The target is a Thoeris anti-defense Tad2 family protein from Leuconostoc.

Target sequence: MRNINITEATKKALQSGRGITRPDFIKNTKYGLWFLPTKSTLGYLIIDNKEITPLWQPSANDIIANDWIVYG

Starting antibody Fv, numbered sequentially along each chain: VH: QVQLVQSGAEVKKPGSSVKVSCKASGGSFSLSIFSWVRQAPGQGLEWMGGIRTVADDTNYAQKFQGRVTITADESTSTAYMELSSLRSEDTAVYYCARLWLKPPGDDDEYDNRGYIWGQGTTVTVSS VL: QSALTQPASVSASPGQSITISCTGTSSDVEDMDFVSWYQQHPGKAPKLLIFDVSNRASGVSHRFSGSKSGNTASLTISGLQAEDEADYYCASEAYDFSLVFGTGTKVTVL

The two are predicted to dock like this:
Amino acid sequence: MRNINITEATKKALQSGRGITRPDFIKNTKYGLWFLPTKSTLGYLIIDNKEITPLWQPSANDIIANDWIVYG
Amino acid sequence: QVQLVQSGAEVKKPGSSVKVSCKASGGSFSLSIFSWVRQAPGQGLEWMGGIRTVADDTNYAQKFQGRVTITADESTSTAYMELSSLRSEDTAVYYCARLWLKPPGDDDEYDNRGYIWGQGTTVTVSS
Amino acid sequence: QSALTQPASVSASPGQSITISCTGTSSDVEDMDFVSWYQQHPGKAPKLLIFDVSNRASGVSHRFSGSKSGNTASLTISGLQAEDEADYYCASEAYDFSLVFGTGTKVTVL
Repeated sequence: MRNINITEATKKALQSGRGITRPDFIKNTKYGLWFLPTKSTLGYLIIDNKEITPLWQPSANDIIANDWIVYG
Repeated sequence: QVQLVQSGAEVKKPGSSVKVSCKASGGSFSLSIFSWVRQAPGQGLEWMGGIRTVADDTNYAQKFQGRVTITADESTSTAYMELSSLRSEDTAVYYCARLWLKPPGDDDEYDNRGYIWGQGTTVTVSS
Repeated sequence: QSALTQPASVSASPGQSITISCTGTSSDVEDMDFVSWYQQHPGKAPKLLIFDVSNRASGVSHRFSGSKSGNTASLTISGLQAEDEADYYCASEAYDFSLVFGTGTKVTVL
């Protein structure tokens, strides 16, 4: 998948039912950290292997980044 | 190994309901999309709807909205599809199919980020 | 959501190559980034061949390959064998994890 902004990545992820991530989230964690968008008040789910946590809190740098990919 | 085993064939009368089960083994049940697809005799594949288990959200094809209910039970690793108000044109083979949401390049099965299918359940609707 | 268009049938002799097209007609399908291909023998469930346009599923012969150009995805079967005689369906993952299937292609090995 091409590197894209968070808006485009989220739209494609919702289309496919998959998630999003950035290279740093893959490279800097043991299992590859990624985020599953929902249309509910759960927001984006944080996926760390088998651990799932709702309500991801992105940094400002995550919001403006252009290296997002569809993942999962 | 990811496997899906569906409940047995059913014969139903018009106006009744059918509930088909789909028992999953292997992979993560919670990190899955379960889709239900039917195939009328001699026809192609038709998506009916699906459920994303971890988010517990559903989407139904417009054609089946109001007649289909898709649920999942993590404790038994089983997805269900119930179709109500059956008609003769609902005679078909009903498949469950599972997409396992996982990172590529893991130590597990390399992979299959597409749908893996159950064996199908024949539903016959006749008077 | 409209079905993806496939040729109704394709036939060829053993050892030849065939290509099956799969064309979308809606804007949601024009990306075609999440196309998969399924093989279905008579009386059996569909079997995954290709996912995400060009990735072969585990255990699938390298004789199967996938590609896309614009709003058309293609499945190529090289070195055609008798066991390849089956129905083939493309599917595109579409809005909100829905699926849009192609119309299906019957492959006959002469």

All structures and binding outcomes here come from computation, not from experiment.

The first mutant, VL D31N + VL D52F, replaces aspartates that form salt bridges with target K12 and R18, respectively. For this binder, the pair is predicted to hinder binding. The mutant cannot be placed reliably, so its contacts are unknown. Removing both charges from a basic patch is a plausible cause. The starting design remains the reference, the best design so far.

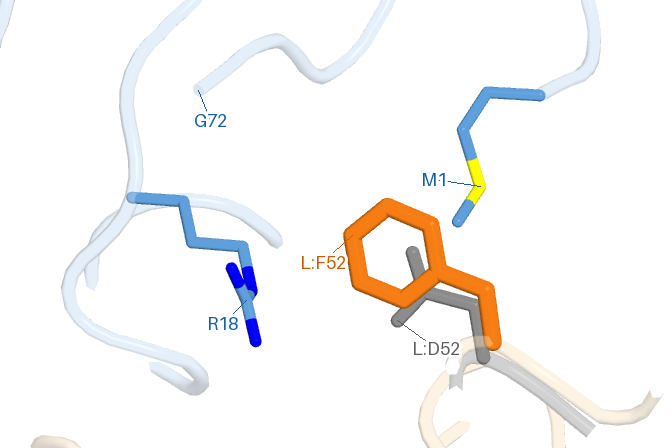
VL D52F near target M1, R18 and G72, with the old side chain gray, the new one orange and target residues blue. Each close-up shows one of several predicted models, with close polar atoms joined by dashes; the text counts only contacts that most of the models share.

In VH P103D + VL E93F, the proline lies against target W34 and Y71, while the glutamate pairs with target R18, touches S16 and makes a backbone hydrogen bond to Q15. Placed in the reference, these mutations seem favorable to predicted binding. VL F93 keeps the hydrogen bond and covers target Q15 and S16, whereas VH D103 only grazes its neighbors, including target K50. Aromatic packing may outweigh the lost salt bridge, though neither mutation is isolated. Both are carried forward.

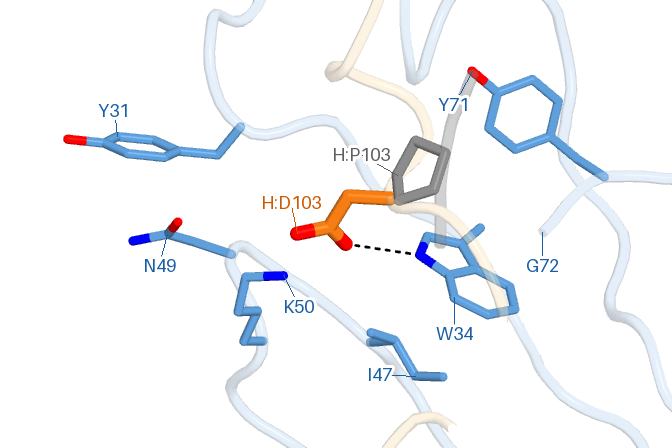
VH P103D among target Y31, W34, K50 and Y71.

VL F34M + VL D52E changes a ring that spans target K12, Q15, S16, R18 and V70, along with the aspartate paired with R18. This mutant may well bind far less tightly than the reference, by prediction. VL E52 keeps the salt bridge, but VL M34 retains only target S16 and R18. A flexible methionine probably cannot replace the ring's broad face, and the longer acid may also fit poorly.

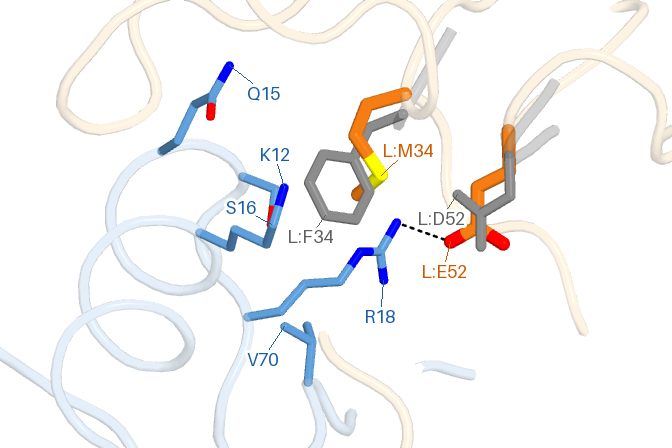
VL F34M + VL D52E beside target K12, Q15, S16 and R18.

VH R52S + VL D96E alters an arginine that touches target G17 and L36 and hydrogen-bonds to the P37 backbone, and an aspartate that pairs with target K39 and bonds backbone to backbone with L14. In terms of computed binding, this is a step backward. VH S52 makes no lasting contact, and VL E96 keeps target K39 but loses L14. Serine is likely too short, and preserving the acid's charge does not preserve its backbone geometry.

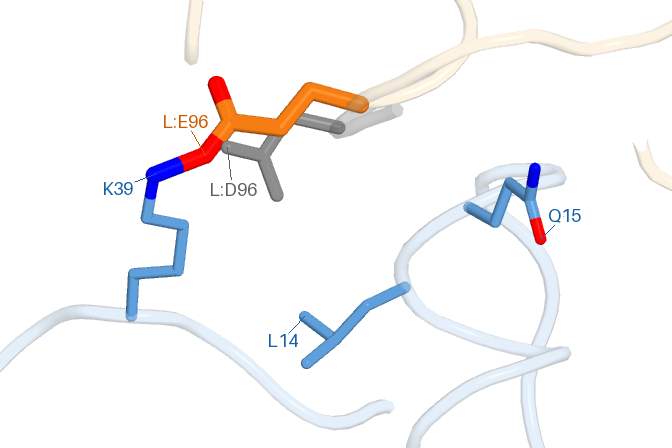
VL D96E with target L14, Q15 and K39.

In VH K102L + VL F93S, the lysine skims target W34, Y71 and G72, and the phenylalanine covers target Q15 and S16. The combination is predicted to be about binding-neutral. VH L102 settles against target Y31, W34, Y71 and G72 and gains a backbone hydrogen bond to W34. VL S93 holds target Q15 but loses S16. A hydrophobic gain may offset a packing loss, and the reference stays.

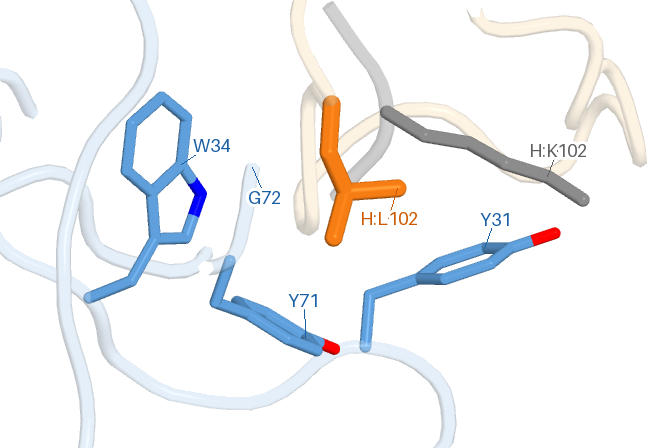
VH K102L with target Y31, W34, Y71 and G72.

VH R113T + VL F93H replaces the same ring and an arginine that hydrogen-bonds to the target G72 backbone while lying against the like-charged target R18. These mutations appear unfavorable to modelled binding. VL H93 reproduces the ring's contacts, but VH T113 keeps only a backbone hydrogen bond to target R18. Threonine removes the repulsion yet is probably too short to reach target G72, and histidine's polarity may add a cost.

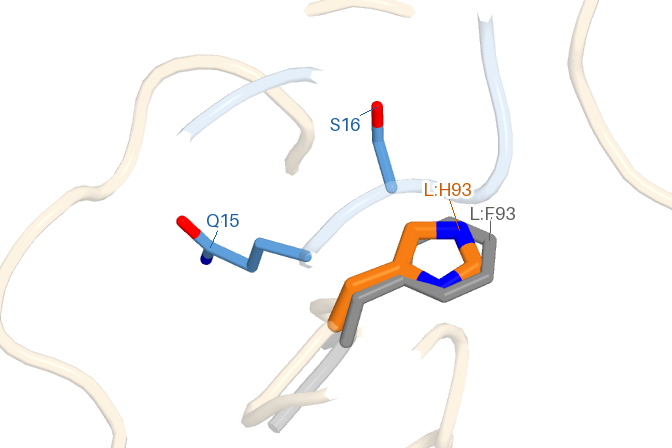
VL F93H beside target Q15 and S16.

VH I33Y + VL Y95R changes an isoleucine resting on target G17 and a tyrosine that brushes target L14 and Q15. The mutant is expected to bind less tightly than the reference. Neither new residue keeps a steady contact, and VH R52 loses its bond to target P37. Tyrosine may be too bulky for the close approach to a glycine, and arginine brings positive charge toward a basic surface.

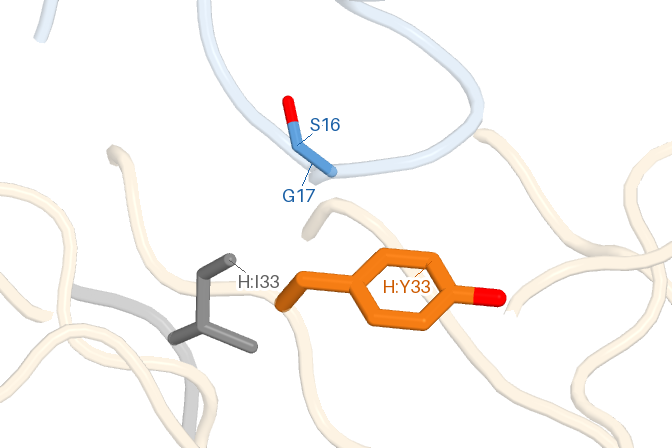
VH I33Y near target S16 and G17.

In VH V54Y + VH D103N, the valine contacts target L45 and I52, and the aspartate sits loosely near target Y31, W34, K50 and Y71. Predicted binding takes a step backward. VH Y54 keeps the valine's partners and VH N103 hydrogen-bonds to target W34, although VH R52 and VL F34 lose some packing. The contacts do not clearly explain the result.

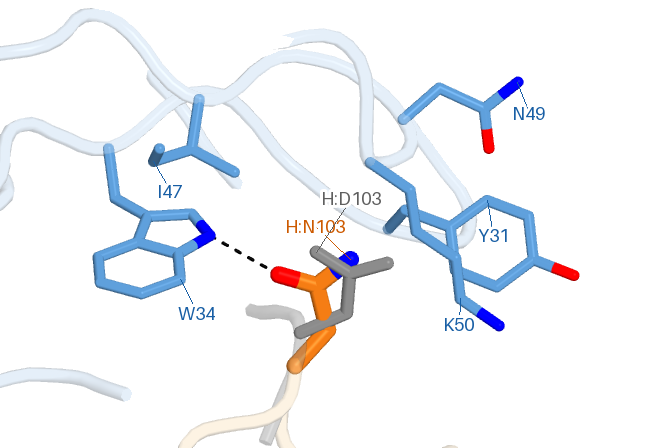
VH D103N with target Y31, W34 and K50.

VH L31T + VL D96P replaces a leucine in faint contact with target I47 and the aspartate that holds target L14 and K39. For this binder, the changes are computed to hinder binding. VH T31 falls out of contact, and VL P96 merely rests against target K39. Proline has neither a charge nor a backbone NH, which likely explains the missing salt bridge and hydrogen bond.

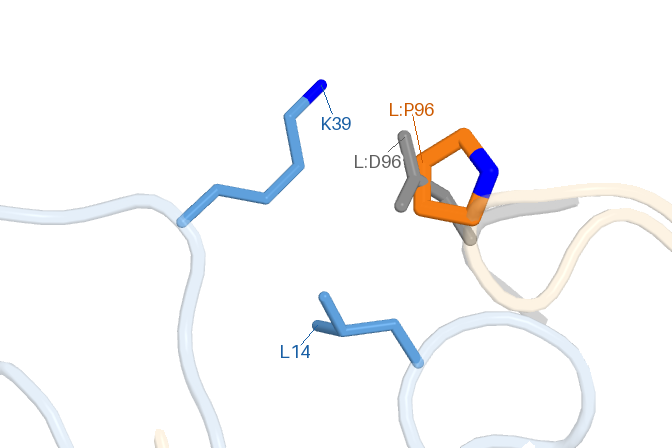
VL D96P with target L14 and K39.

VH L31N + VH A55P changes that leucine again, with an alanine lying lightly by target L36, T38, L42 and L45. The pair seems unfavorable to predicted binding. VH P55 fits against target L36, T38 and L45, but VH N31 has no stable partner. Meanwhile, VH I33, VH R52 and VH V54 lose contacts with target G17, P37 and L45, respectively, suggesting that the local gain displaces neighbors.

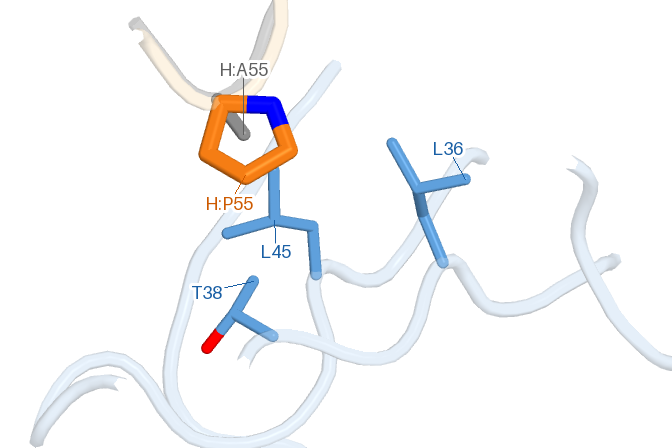
VH A55P against target L36, T38 and L45.

VH R113Q + VL D52Q neutralizes two residues facing target R18: the like-charged arginine, which also bonds to target G72, and the salt-bridging aspartate. In the model, this mutant may well bind more tightly than the reference. VH Q113 keeps the hydrogen bonds to target R18 and G72, while VL Q52 hardly reaches R18. Relieving repulsion without giving up reach plausibly outweighs the lost salt bridge. This mutant becomes the reference.

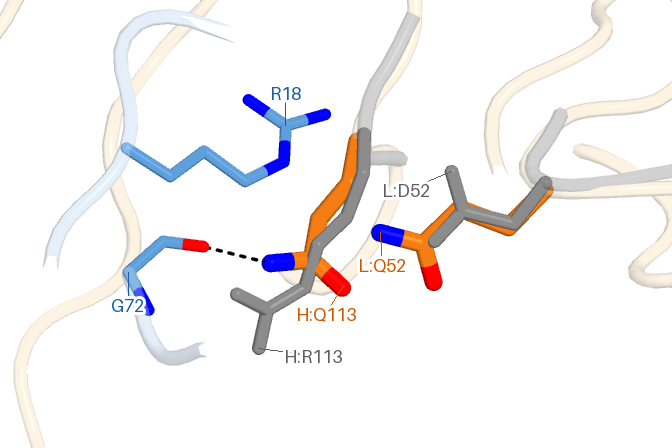
VH R113Q + VL D52Q around target R18 and G72.

In VH D106T + VL Y95H, the aspartate forms a salt bridge with target K50, and the tyrosine lightly touches target L14 and Q15. In terms of predicted binding, the mutant falls behind the reference. VL H95 is just as peripheral, while VH T106 trades the salt bridge for a backbone hydrogen bond to target Y31. Losing the charge pair is the likelier cause.

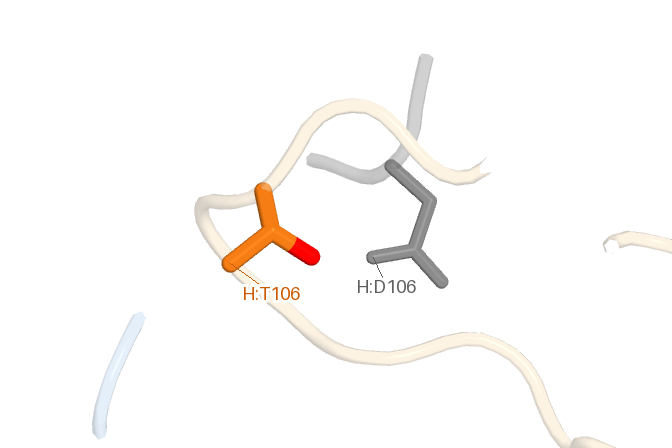
VH D106T, with the old binder laid onto the new pose and no target residue close enough to draw.

VH K102E + VL S98D puts acids in place of the lysine skimming target W34, Y71 and G72 and a serine grazing target Q15. This is predicted to hinder binding greatly. VH E102 retains only a slight touch on target G72, VL D98 makes no steady contact, and VH D103 loses a hydrogen bond to target W34. Neither acid finds a positive partner, so shedding water may cost more than it returns.

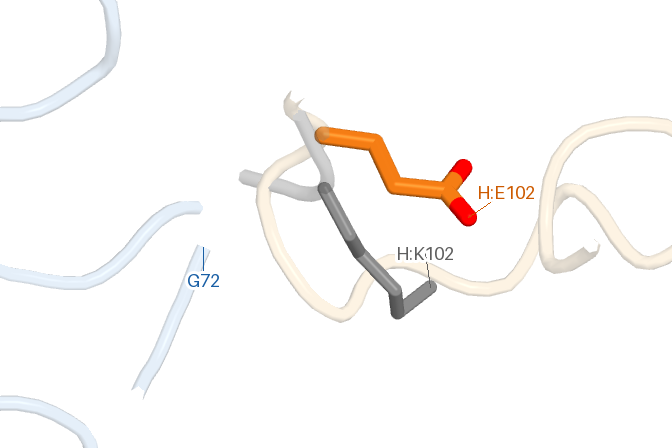
VH K102E near target G72.

VH S30R + VL Q52D replaces a serine with no steady target contact and restores the aspartate where glutamine hardly reaches target R18. These mutations appear favorable to computed binding. VH R30 lies against target I52, VL D52 regains its salt bridge, and VL F34 recovers target K12 and Q15. Arginine's long aliphatic stem and the restored charge pair may both contribute. Both mutations enter the reference.

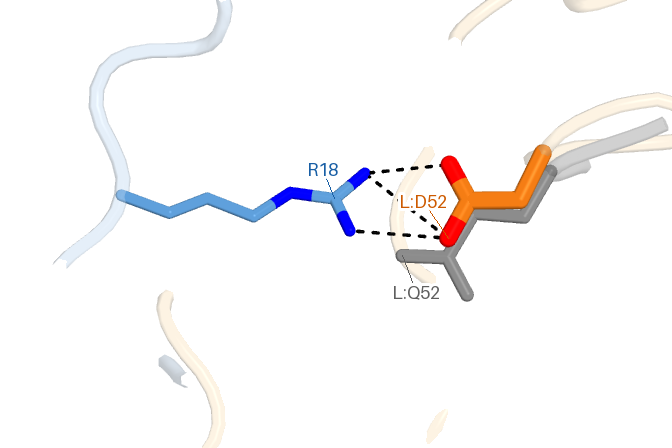
VL Q52D beside target R18.

In VL F97Y + VL S98D, the phenylalanine bonds through its backbone to the backbone of target L14 and Q15, and the serine grazes Q15. The mutant is expected to bind less tightly than the reference. VL Y97 keeps those bonds and adds contact with target G17, but VL D98 has no partner. VL D96 and VH R52 lose hydrogen bonds to target L14 and G17, respectively, so either mutation may disturb the fit nearby.

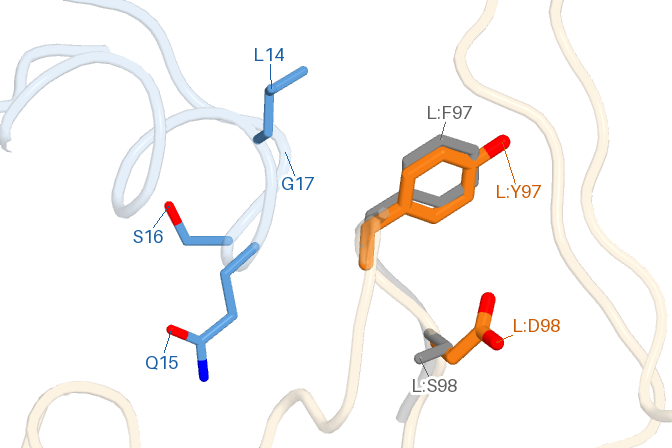
VL F97Y + VL S98D along target L14, Q15, S16 and G17.

VH V54Y + VL F34A enlarges the valine now touching target L36 and I52 and removes the ring spanning target K12, Q15, S16 and R18. For modelled binding, this is a large step backward. No dependable pose emerges. Losing the ring's coverage would fit the methionine result, though VH V54Y has also appeared in a poorer mutant.

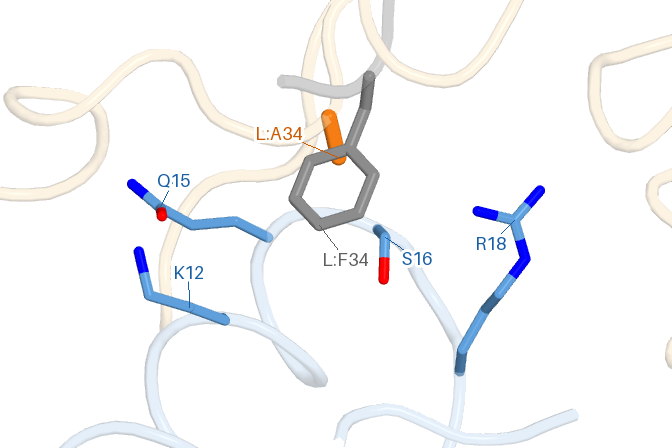
VL F34A with target K12, Q15, S16 and R18.

VH K102R + VL F93E changes the lysine near target W34, Y71 and G72 and returns the ring covering target Q15 and S16 to the original glutamate. The pair is predicted to hinder binding severely. The placement is too uncertain to read contacts. Lost aromatic packing may contribute, but serine was tolerated there alongside VH L102, so the charge of VL E93 or the bulk of VH R102 may also matter.

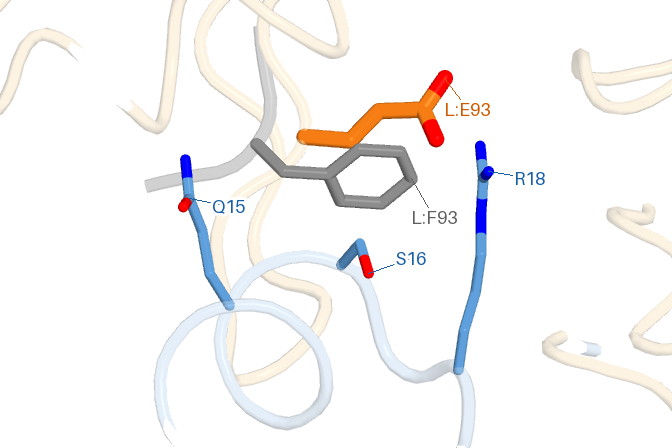
VL F93E near target Q15, S16 and R18, with the mutant laid onto the earlier design's pose.

In VH Q113R + VL F93Y, the glutamine hydrogen-bonds to target R18 and G72, and the phenylalanine covers target Q15 and S16 with a backbone bond to Q15. These mutations seem strongly unfavorable to predicted binding. VH R113 keeps the glutamine's contacts but again sets positive charge beside target R18. VL Y93 keeps the packing and loses the hydrogen bond. Renewed repulsion and a poorly accommodated hydroxyl are both plausible causes.

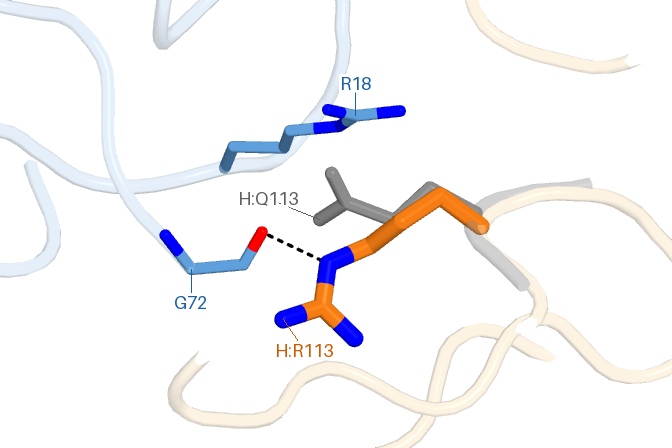
VH Q113R with target R18 and G72.

The best design overall carries VH S30R + VH P103D + VH R113Q + VL E93F. It has a confidently modelled interface and is predicted to bind far better than the starting design.

Final sequence: VH: QVQLVQSGAEVKKPGSSVKVSCKASGGSFRLSIFSWVRQAPGQGLEWMGGIRTVADDTNYAQKFQGRVTITADESTSTAYMELSSLRSEDTAVYYCARLWLKDPGDDDEYDNQGYIWGQGTTVTVSS VL: QSALTQPASVSASPGQSITISCTGTSSDVEDMDFVSWYQQHPGKAPKLLIFDVSNRASGVSHRFSGSKSGNTASLTISGLQAEDEADYYCASFAYDFSLVFGTGTKVTVL

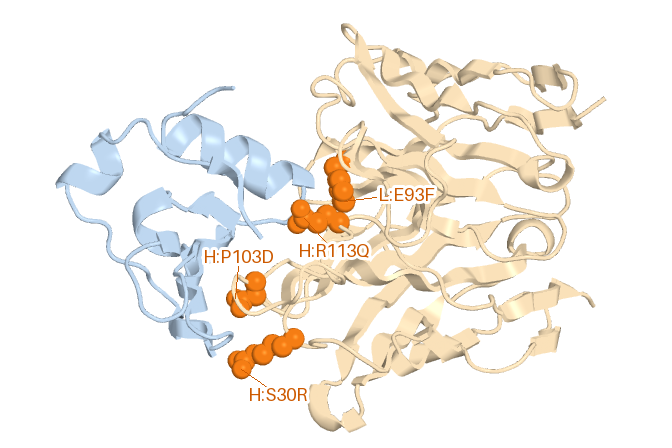
The final complex, with the target pale blue, the binder pale orange and side chains that differ from the start as orange spheres.

The predictions favor a binder built around target K12 through R18, although paired mutations leave individual contributions uncertain. Phenylalanines at VL 34 and VL 93 cover this stretch, and the backbones of VL D96 and VL F97 bond to it. Aspartates meet the target's positive charges: VL D31 and VL D33 at K12, VL D52 at R18, VL D96 at K39 and VH D106 at K50. VH 113 is best served by glutamine, which is neutral beside target R18 yet reaches G72.

Elsewhere, the models favor compact hydrophobic side chains at VH 31, VH 33 and VH 54, a long arginine at VH 52 to reach the target G17 and P37 backbone, and possibly another at VH 30 against target I52. VH D103 and VH P104 engage the region around target W34. The predictions argue against positive charge next to target R18, acids without a partner, shrinking VL F34, tyrosine at VH 33 or VH 54, and changes that break the backbone bond between VL D96 and target L14.